Designing a minibinder against prefoldin subunit 6

The target is prefoldin subunit 6 from Saccharomycetales.

Target sequence: MSDVAAKYQSVQGELEELIIARQKLETQLQENKIVNDEFNDLNEDTPIYKLTGNVMLPIEQFEAKSNVEKRLEFIENEIKRCEENIKTKQDELDKLRGELMKMRGAN

Starting binder sequence: SIAALMEELRRRFIVDMDALREYLDRIARGEPADDVEVFVVARTQEDKEEALRLFQEAQREAEEAHRRAVQ

Here is the predicted structure of the unmutated complex.
Amino acid sequence: MSDVAAKYQSVQGELEELIIARQKLETQLQENKIVNDEFNDLNEDTPIYKLTGNVMLPIEQFEAKSNVEKRLEFIENEIKRCEENIKTKQDELDKLRGELMKMRGAN
Amino acid sequence: SIAALMEELRRRFIVDMDALREYLDRIARGEPADDVEVFVVARTQEDKEEALRLFQEAQREAEEAHRRAVQ
């Protein structure tokens, strides 16, 4: 009996960690979307630079935009994986909750 | 502080803050950071110089944090 209750608590802790991770990824996604929008609003003549140690190197706009777009795709995929894991944990909690209710209902 | 310098860069310039954070975190941990590309928009020579100054100052603080961590 305590095994089901202990498992429930364990899975709930894992779910809470996943929700926190998703929130961090959503914040990161929003930050990168802002940068992407700013880059896409630039005139073709506006320079973009890469910051390196002691100097700033001019870089083609398409290269900077491509870098940010790839990062957006990566973050979106990480969020999708995190949401899949959240769903799995929610389904597991629902099953465990039903088991706990059966134990109490049998009385 | 590193956070204050990062916030000033974010406030004053269009800069890839996620990359900047990763770059400075690696430096503070003593890890290679040369493959992290930090992009910034600077329209005038004055903006270029100021952005670079803030970046270098943040980098120096991250290097100092690493030194303290290993001593």

Every structure and every effect on binding described here is a computed prediction, not a measurement.

1. Q: Does binding get worse or better with p.Ile14Arg, in a loop of the binder? A: Far worse, by prediction. Ile14 rests against the target's Glu38 and Phe39. Arginine forms a salt bridge with Glu38 but leaves that aromatic ring, and the binder's own Phe39 loses touch with it too. In this setting, the new charge pair apparently cannot make up for the lost hydrophobic packing. The starting sequence remains the working design.

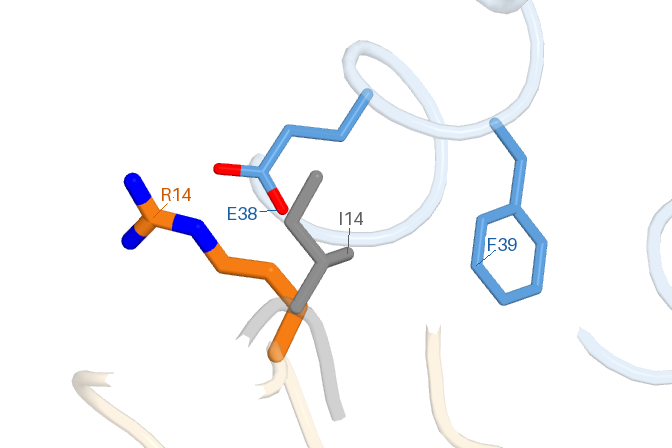
Close-up of p.Ile14Arg with target Glu38 and Phe39, showing the old side chain in gray, the new one in orange and the target's residues in blue. Throughout, dashed lines are the polar contacts of just the one model drawn; the text goes by what most predictions agree on, which may be fewer bonds.

2. Q: Would p.Phe55Ala, in the binder's third helix, help or hurt the interaction? A: Hurt, the prediction says. Phe55 covers the target's Leu51 and Gly53, whereas alanine reaches only Leu51. The binder's Val40 also trades its packing on target Tyr49 and Leu51 for Met56. A methyl group is probably too small to fill this space, and the mutation is dropped.

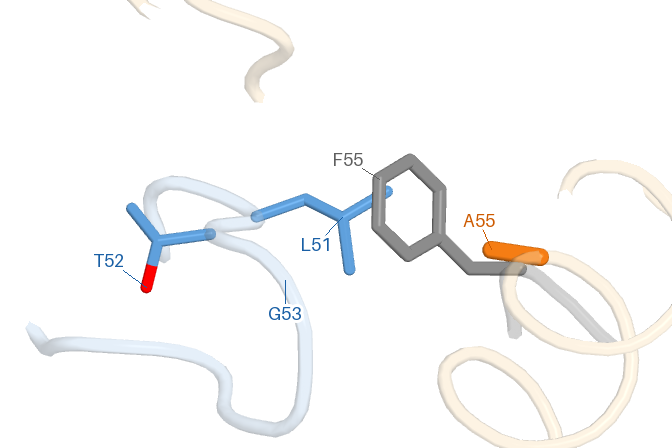
Close-up of p.Phe55Ala with target Leu51, Thr52 and Gly53.

3. Q: What does p.Val38Ile + p.Lys48Ala do to complex formation? A: It is predicted to be strongly disfavored, and the mutant has no dependable placement on the target. In the working design, Val38 sits in the binder's strand, packing on target Leu51 and pairing with it through a backbone hydrogen bond. Lys48, in the third helix, lies against target Tyr49 and Met56. A bulkier residue might crowd the strand, or alanine might leave a gap, but the pair does not separate these possibilities.

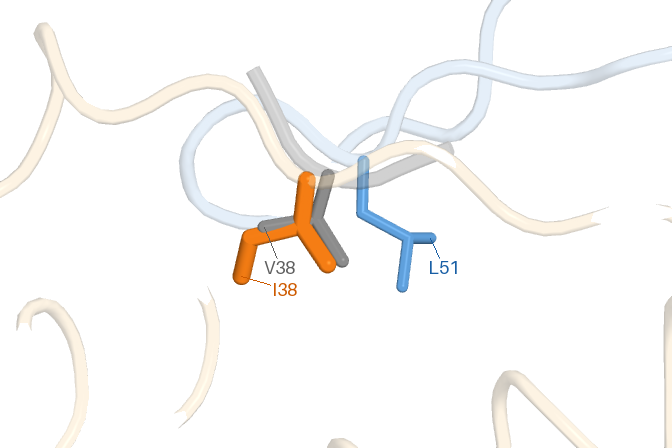
Close-up of p.Val38Ile with target Leu51.

4. Q: Is p.Ile14Arg + p.Gln56Arg harmful or helpful? A: Very harmful, as modeled, with no trustworthy bound structure. The mutant replaces both the loop isoleucine and a third-helix glutamine that hydrogen-bonds to target Asn54 and the backbone of Gly53. Since p.Ile14Arg alone already does badly in this background, the result says little about Arg56.

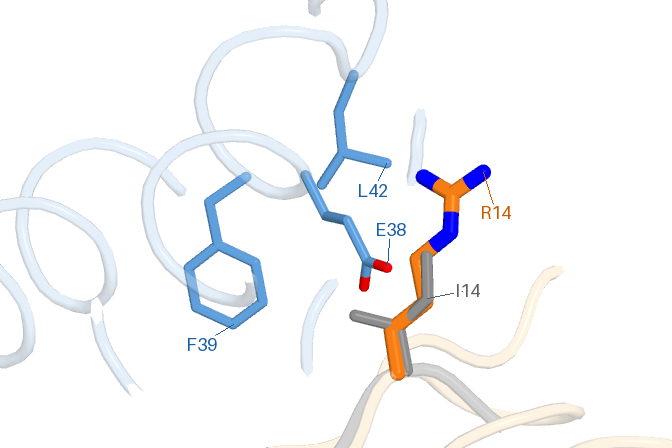
Close-up of p.Ile14Arg with target Glu38, Phe39 and Leu42.

5. Q: Is binding worse or better with p.Lys48Met + p.Leu52Phe? A: It is expected to be far worse, and the binder's position becomes uncertain. Both residues belong to the third helix, where Lys48 meets target Tyr49 and Met56, and Leu52 meets Asn54, Val55 and Met56. Methionine removes a charge and phenylalanine adds a rigid ring. Either could disturb the fit, and neither is kept.

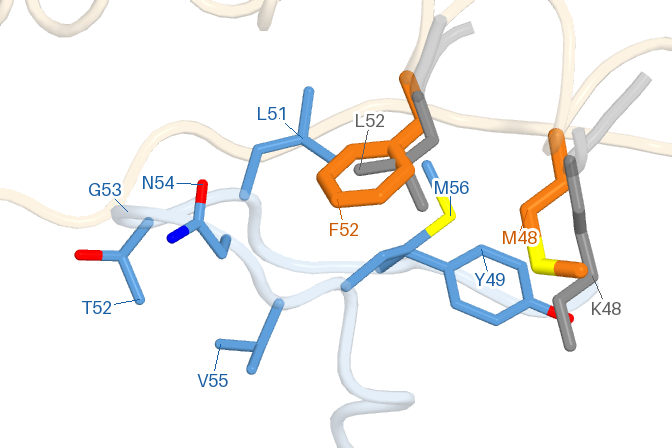
Close-up of p.Lys48Met + p.Leu52Phe with target Tyr49, Leu51, Asn54, Val55 and Met56.

6. Q: Would p.Asp16Lys + p.Phe55Leu help or hurt? A: Help, according to the prediction. Loop residue Asp16 gives up a salt bridge with target Arg71, and lysine packs on Val68 despite sitting near that like charge. Leu55 keeps target Leu51 but loses Gly53. Elsewhere, binder Tyr23 reaches Leu51, Val40 reaches Met56 and Gln56 bonds to the backbone of Asn54, while Asp18 lets go of target Gln28. The gain may come from this wider resettling, and neither mutation can be credited alone. Both enter the working design.

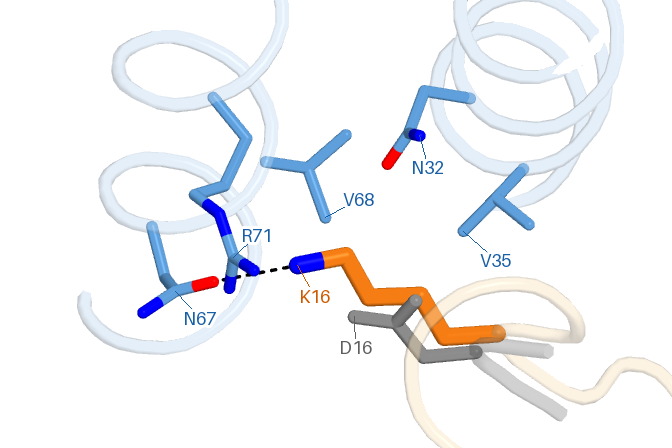
Close-up of p.Asp16Lys with target Asn32, Val35, Asn67, Val68 and Arg71.

7. Q: How does p.Asp47Glu affect complex formation? A: It is predicted to leave it about the same. This third-helix position makes no lasting contact with the target as either residue. The side chain lengthens and keeps its charge, apparently with nothing to reach. The working design retains Asp47.

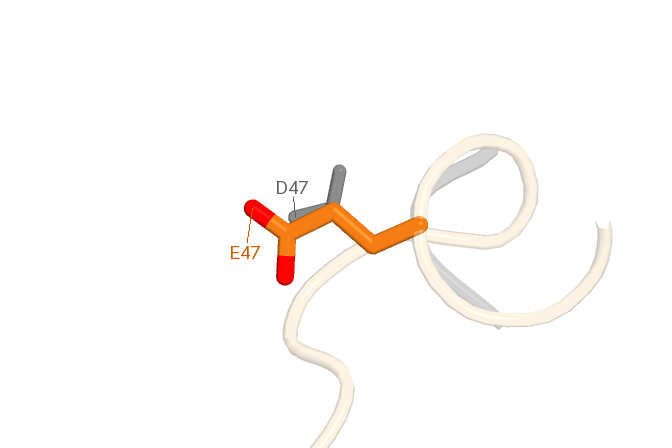
Close-up of p.Asp47Glu, with no target residue near enough to draw.

8. Q: Is p.Val40Ala + p.Lys48Leu harmful or helpful? A: Harmful, in the computed comparison. In the binder's strand, Ala40 preserves the backbone hydrogen bond to target Tyr49 but loses valine's packing on Met56. Leu48 touches Tyr49 and Met56 as lysine did. Binder Glu37 gains a salt bridge to target Lys50, while Gln56 loses its bond to Asn54. Thinner packing at position 40 is a plausible cause, although the loss of lysine may also matter. Neither mutation is kept.

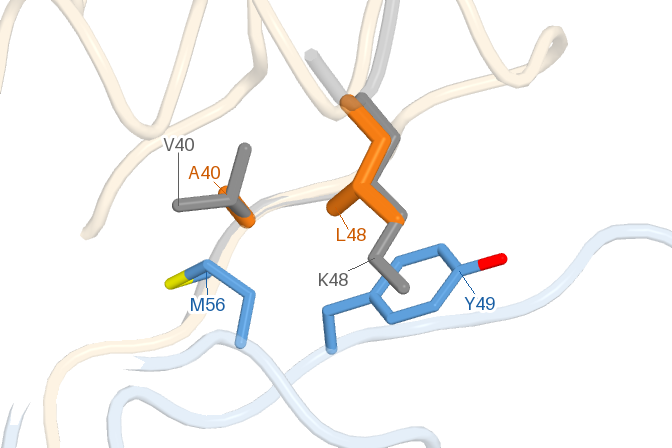
Close-up of p.Val40Ala + p.Lys48Leu with target Tyr49 and Met56.

9. Q: Does binding get worse or better with p.Tyr23Leu, in the binder's second helix? A: Neither, by prediction. Tyrosine leans on target Leu51, which leucine only grazes. That contact seems dispensable, perhaps because binder Val38 and Leu55 also cover Leu51. Tyr23 stays.

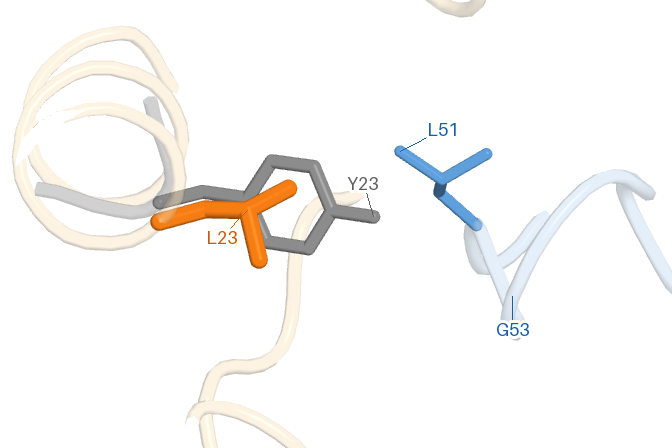
Close-up of p.Tyr23Leu with target Leu51 and Gly53.

10. Q: Would p.Gln56Leu help or hurt the interaction? A: Neither, really, as modeled. Glutamine's hydrogen bond to the backbone of target Asn54 gives way to simple packing on the same residue, and binder Leu55 slips off target Leu51. The polar bond does not appear essential, but leucine offers no advantage and is not adopted.

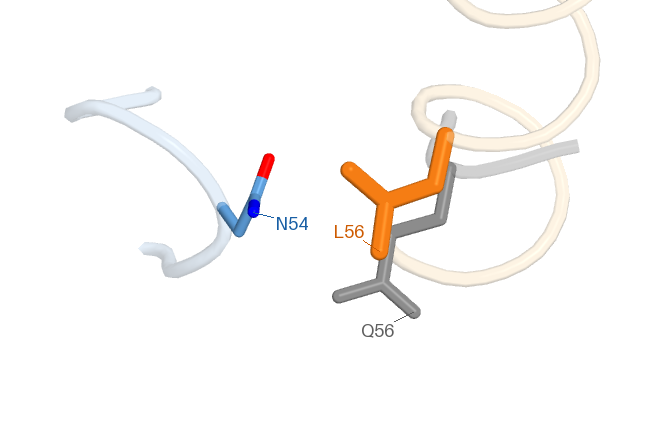
Close-up of p.Gln56Leu with target Asn54.

11. Q: What is the effect of p.Tyr23Met + p.Asp47Glu on complex formation? A: Little change is predicted. Methionine takes over tyrosine's packing on target Leu51, though binder Val38 loses its own, and Glu47 again finds no steady partner. Position 23 seems to accept several hydrophobic shapes. The working design is unchanged.

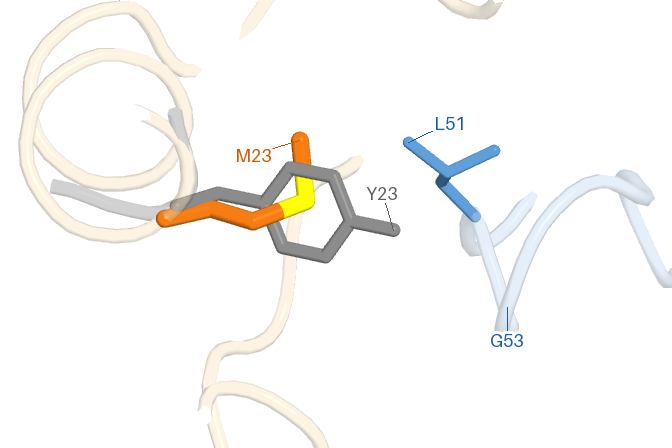
Close-up of p.Tyr23Met with target Leu51 and Gly53.

12. Q: With Lys16 and Leu55 now in the binder, is p.Ile14Arg harmful or helpful? A: Helpful, the prediction says. As before, arginine leaves target Phe39 and forms a salt bridge with Glu38. This time binder Arg10 also pairs with Glu38, and the binder's Phe39 keeps its hold on the target's Phe39. Lys16 shifts from target Val68 to Asn32 and Val35, while Leu52 loses target Val55 and Met56. The added charge pairing, with the aromatic contact intact, may explain why the same mutation fares so differently from mutant 1. Arg14 joins the working design.

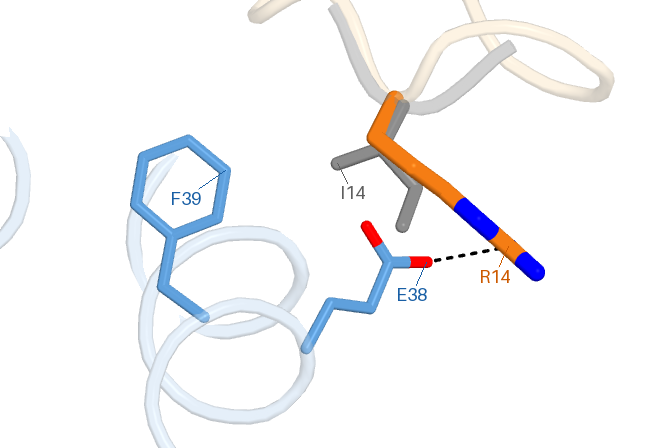
Close-up of p.Ile14Arg with target Glu38 and Phe39.

13. Q: Is binding worse or better with p.Asp47Glu + p.Gln56Arg? A: Most likely neither, on the prediction. Gln56 now only brushes target Asn54, whereas arginine hydrogen-bonds to its backbone. Binder Lys16 regains target Val68 and Leu52 regains Met56, while Glu47 remains unengaged. These extra contacts bring no clear benefit, so the pair is set aside.

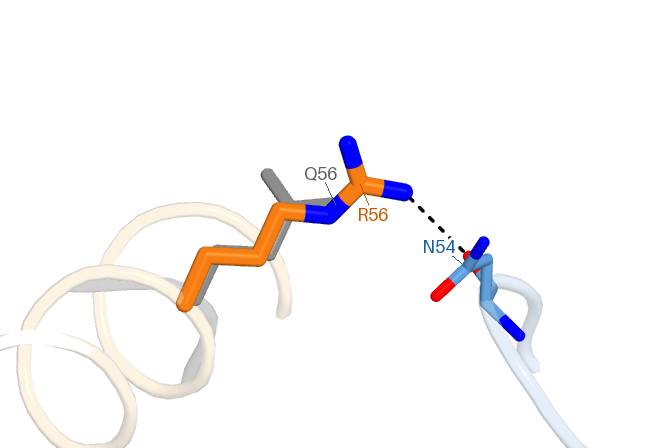
Close-up of p.Gln56Arg with target Asn54.

14. Q: Would p.Glu57Ala, in the binder's third helix, help or hurt? A: Neither, as computed. There is no persistent target contact before or after. Alanine suits a helix, and the lost charge seems to have no part in the interface. The working design keeps Glu57.

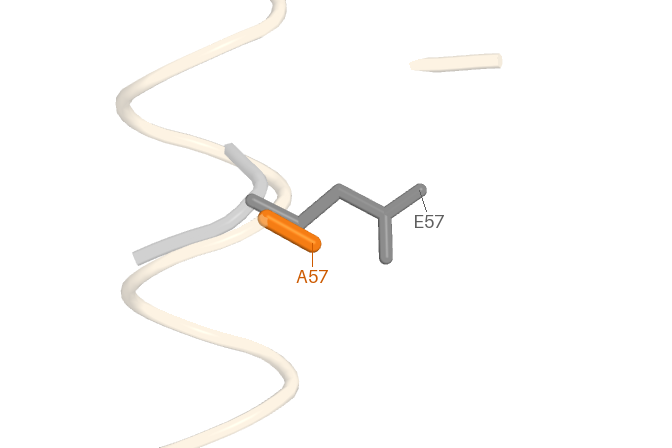
Close-up of p.Glu57Ala, with no target residue near enough to draw.

15. Q: What does p.Arg14Tyr + p.Val38Glu do to complex formation? A: It is predicted to be strongly disfavored, with no reliable binding geometry. Tyrosine cannot reproduce Arg14's salt bridge to target Glu38. At binder position 38, glutamate puts a charge where valine lay against hydrophobic target Leu51, and it is also less suited to a strand. Both changes are plausible liabilities, and both are dropped.

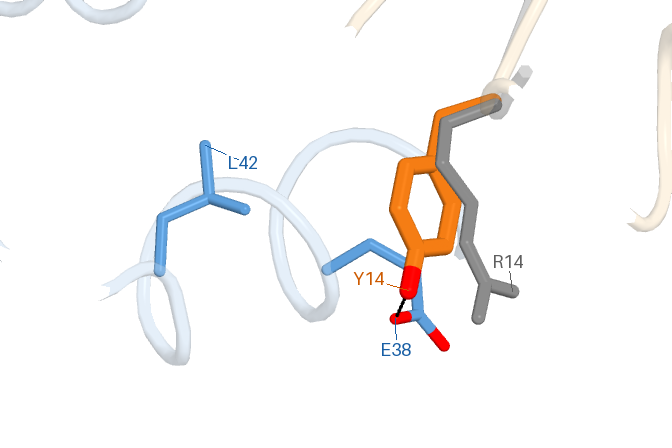
Close-up of p.Arg14Tyr with target Glu38 and Leu42.

16. Q: Is p.Arg14Ile + p.Ala42Pro harmful or helpful? A: Very harmful, by prediction. Isoleucine recovers packing on target Phe39, but the salt bridges from binder positions 10 and 14 to Glu38 disappear, and Lys16 leaves target Asn32. Pro42, in the loop after the binder's strand, touches target Tyr49 as alanine did. Undoing the gain of mutant 12 probably explains part of the decline. Proline's backbone constraint may add to it, though that is not tested alone. The working design stands.

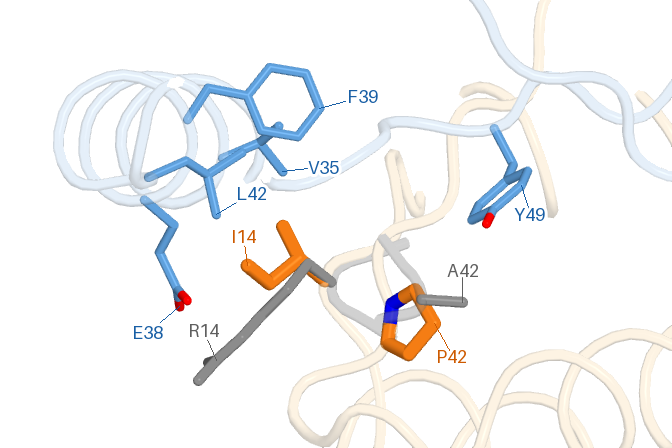
Close-up of p.Arg14Ile + p.Ala42Pro with target Val35, Glu38, Phe39, Leu42 and Tyr49.

17. Q: Does binding get worse or better with p.Glu37His + p.Arg43Gln? A: Far worse, the prediction says, and no convincing complex emerges. These loop residues flank the binder's strand. Glu37 packs on target Lys50 and hydrogen-bonds to Asn67, while Arg43 rests on Thr46. Losing the acid beside Lys50 or the long arginine chain could loosen either end, but their effects cannot be told apart. Neither mutation is kept.

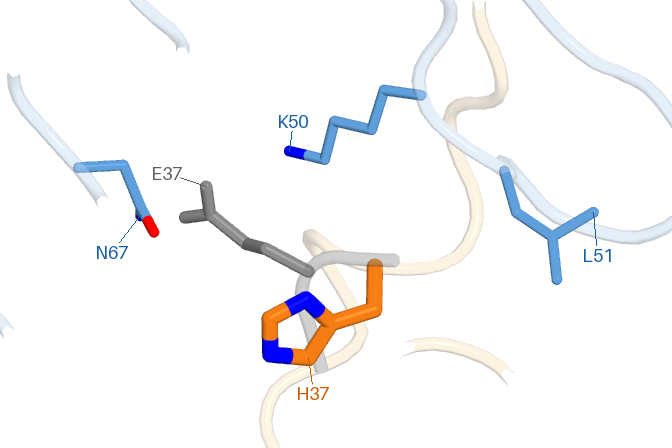
Close-up of p.Glu37His, laid onto the earlier design's pose, with target Lys50, Leu51 and Asn67.

18. Q: Would p.Phe39Tyr, in the binder's strand, help or hurt? A: Hurt badly, as modeled. The phenylalanine nestles among target Phe39, Lys50, Ile59, Ala64 and Asn67. Tyrosine keeps these neighbors, adds Ile48 and Val68, and hydrogen-bonds to Asn67, so the local contacts do not explain the decline. Farther away, binder Arg10 loses its salt bridge to target Glu38, and Met17 and Asp18 lose contacts with Glu31. The hydroxyl may be costly to bury or may nudge the binder out of position. Phe39 stays.

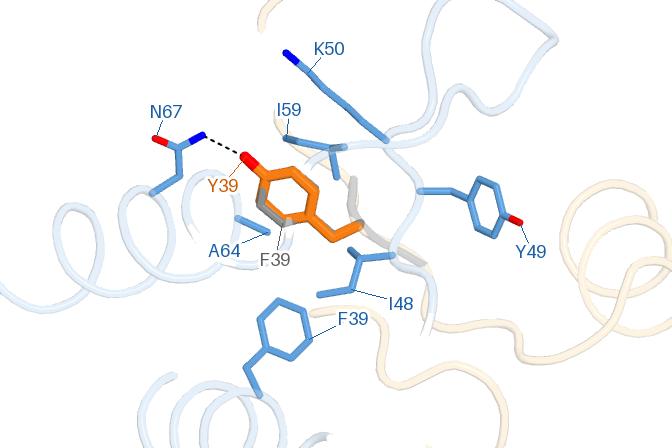
Close-up of p.Phe39Tyr with target Phe39, Ile48, Tyr49, Lys50, Ile59, Ala64 and Asn67.

The best design overall is mutant 12, which carries p.Ile14Arg + p.Asp16Lys + p.Phe55Leu. It is predicted to bind far better than the starting design, with a confidently modeled interface.

Final binder sequence: SIAALMEELRRRFRVKMDALREYLDRIARGEPADDVEVFVVARTQEDKEEALRLLQEAQREAEEAHRRAVQ

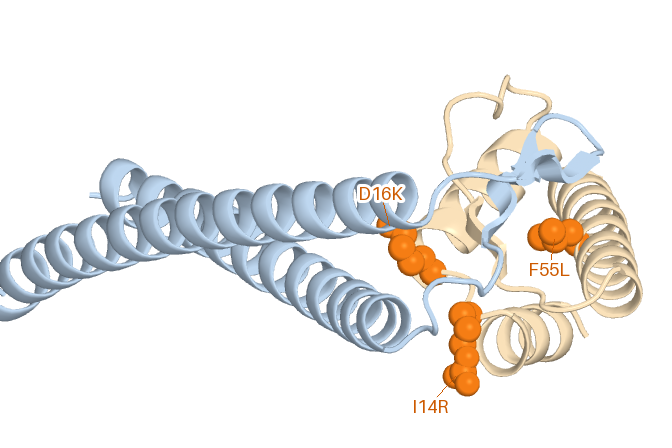
The whole final complex, with the target in pale blue, the binder in pale orange and the side chains that differ from the start as orange spheres.

For this target, the predictions favor a binder strand that pairs with the backbone of target Tyr49 and Leu51. Along that strand they favor valine at 38 and 40 and phenylalanine at 39, whose ring fills a largely hydrophobic pocket. Flanking it, Glu37 and Arg43 are best left in place, as is Lys48 over target Tyr49 and Met56, although these residues and both valines are only ever changed in pairs.

Against the target's helices, the predictions favor positive side chains at binder positions 10 and 14 facing Glu38, with Arg14 paying off only once Lys16 and Leu55 are present. The final model also pairs binder Arg21 with target Glu31 and Asp18 with Arg71, and sets Lys16 against Asn32 and Val35. Position 55 appears to need a substantial hydrophobic side chain over target Leu51, while binder positions 23, 47, 56 and 57 tolerate the substitutions tried in the later designs.

The predictions argue against tyrosine at binder position 39 and alanine at 55 and, less certainly, against a charge at 38, a smaller residue at 40 or proline at 42. They favor keeping the strand, the aromatic pocket and the charge pairs engaged together over adding contacts at any one spot.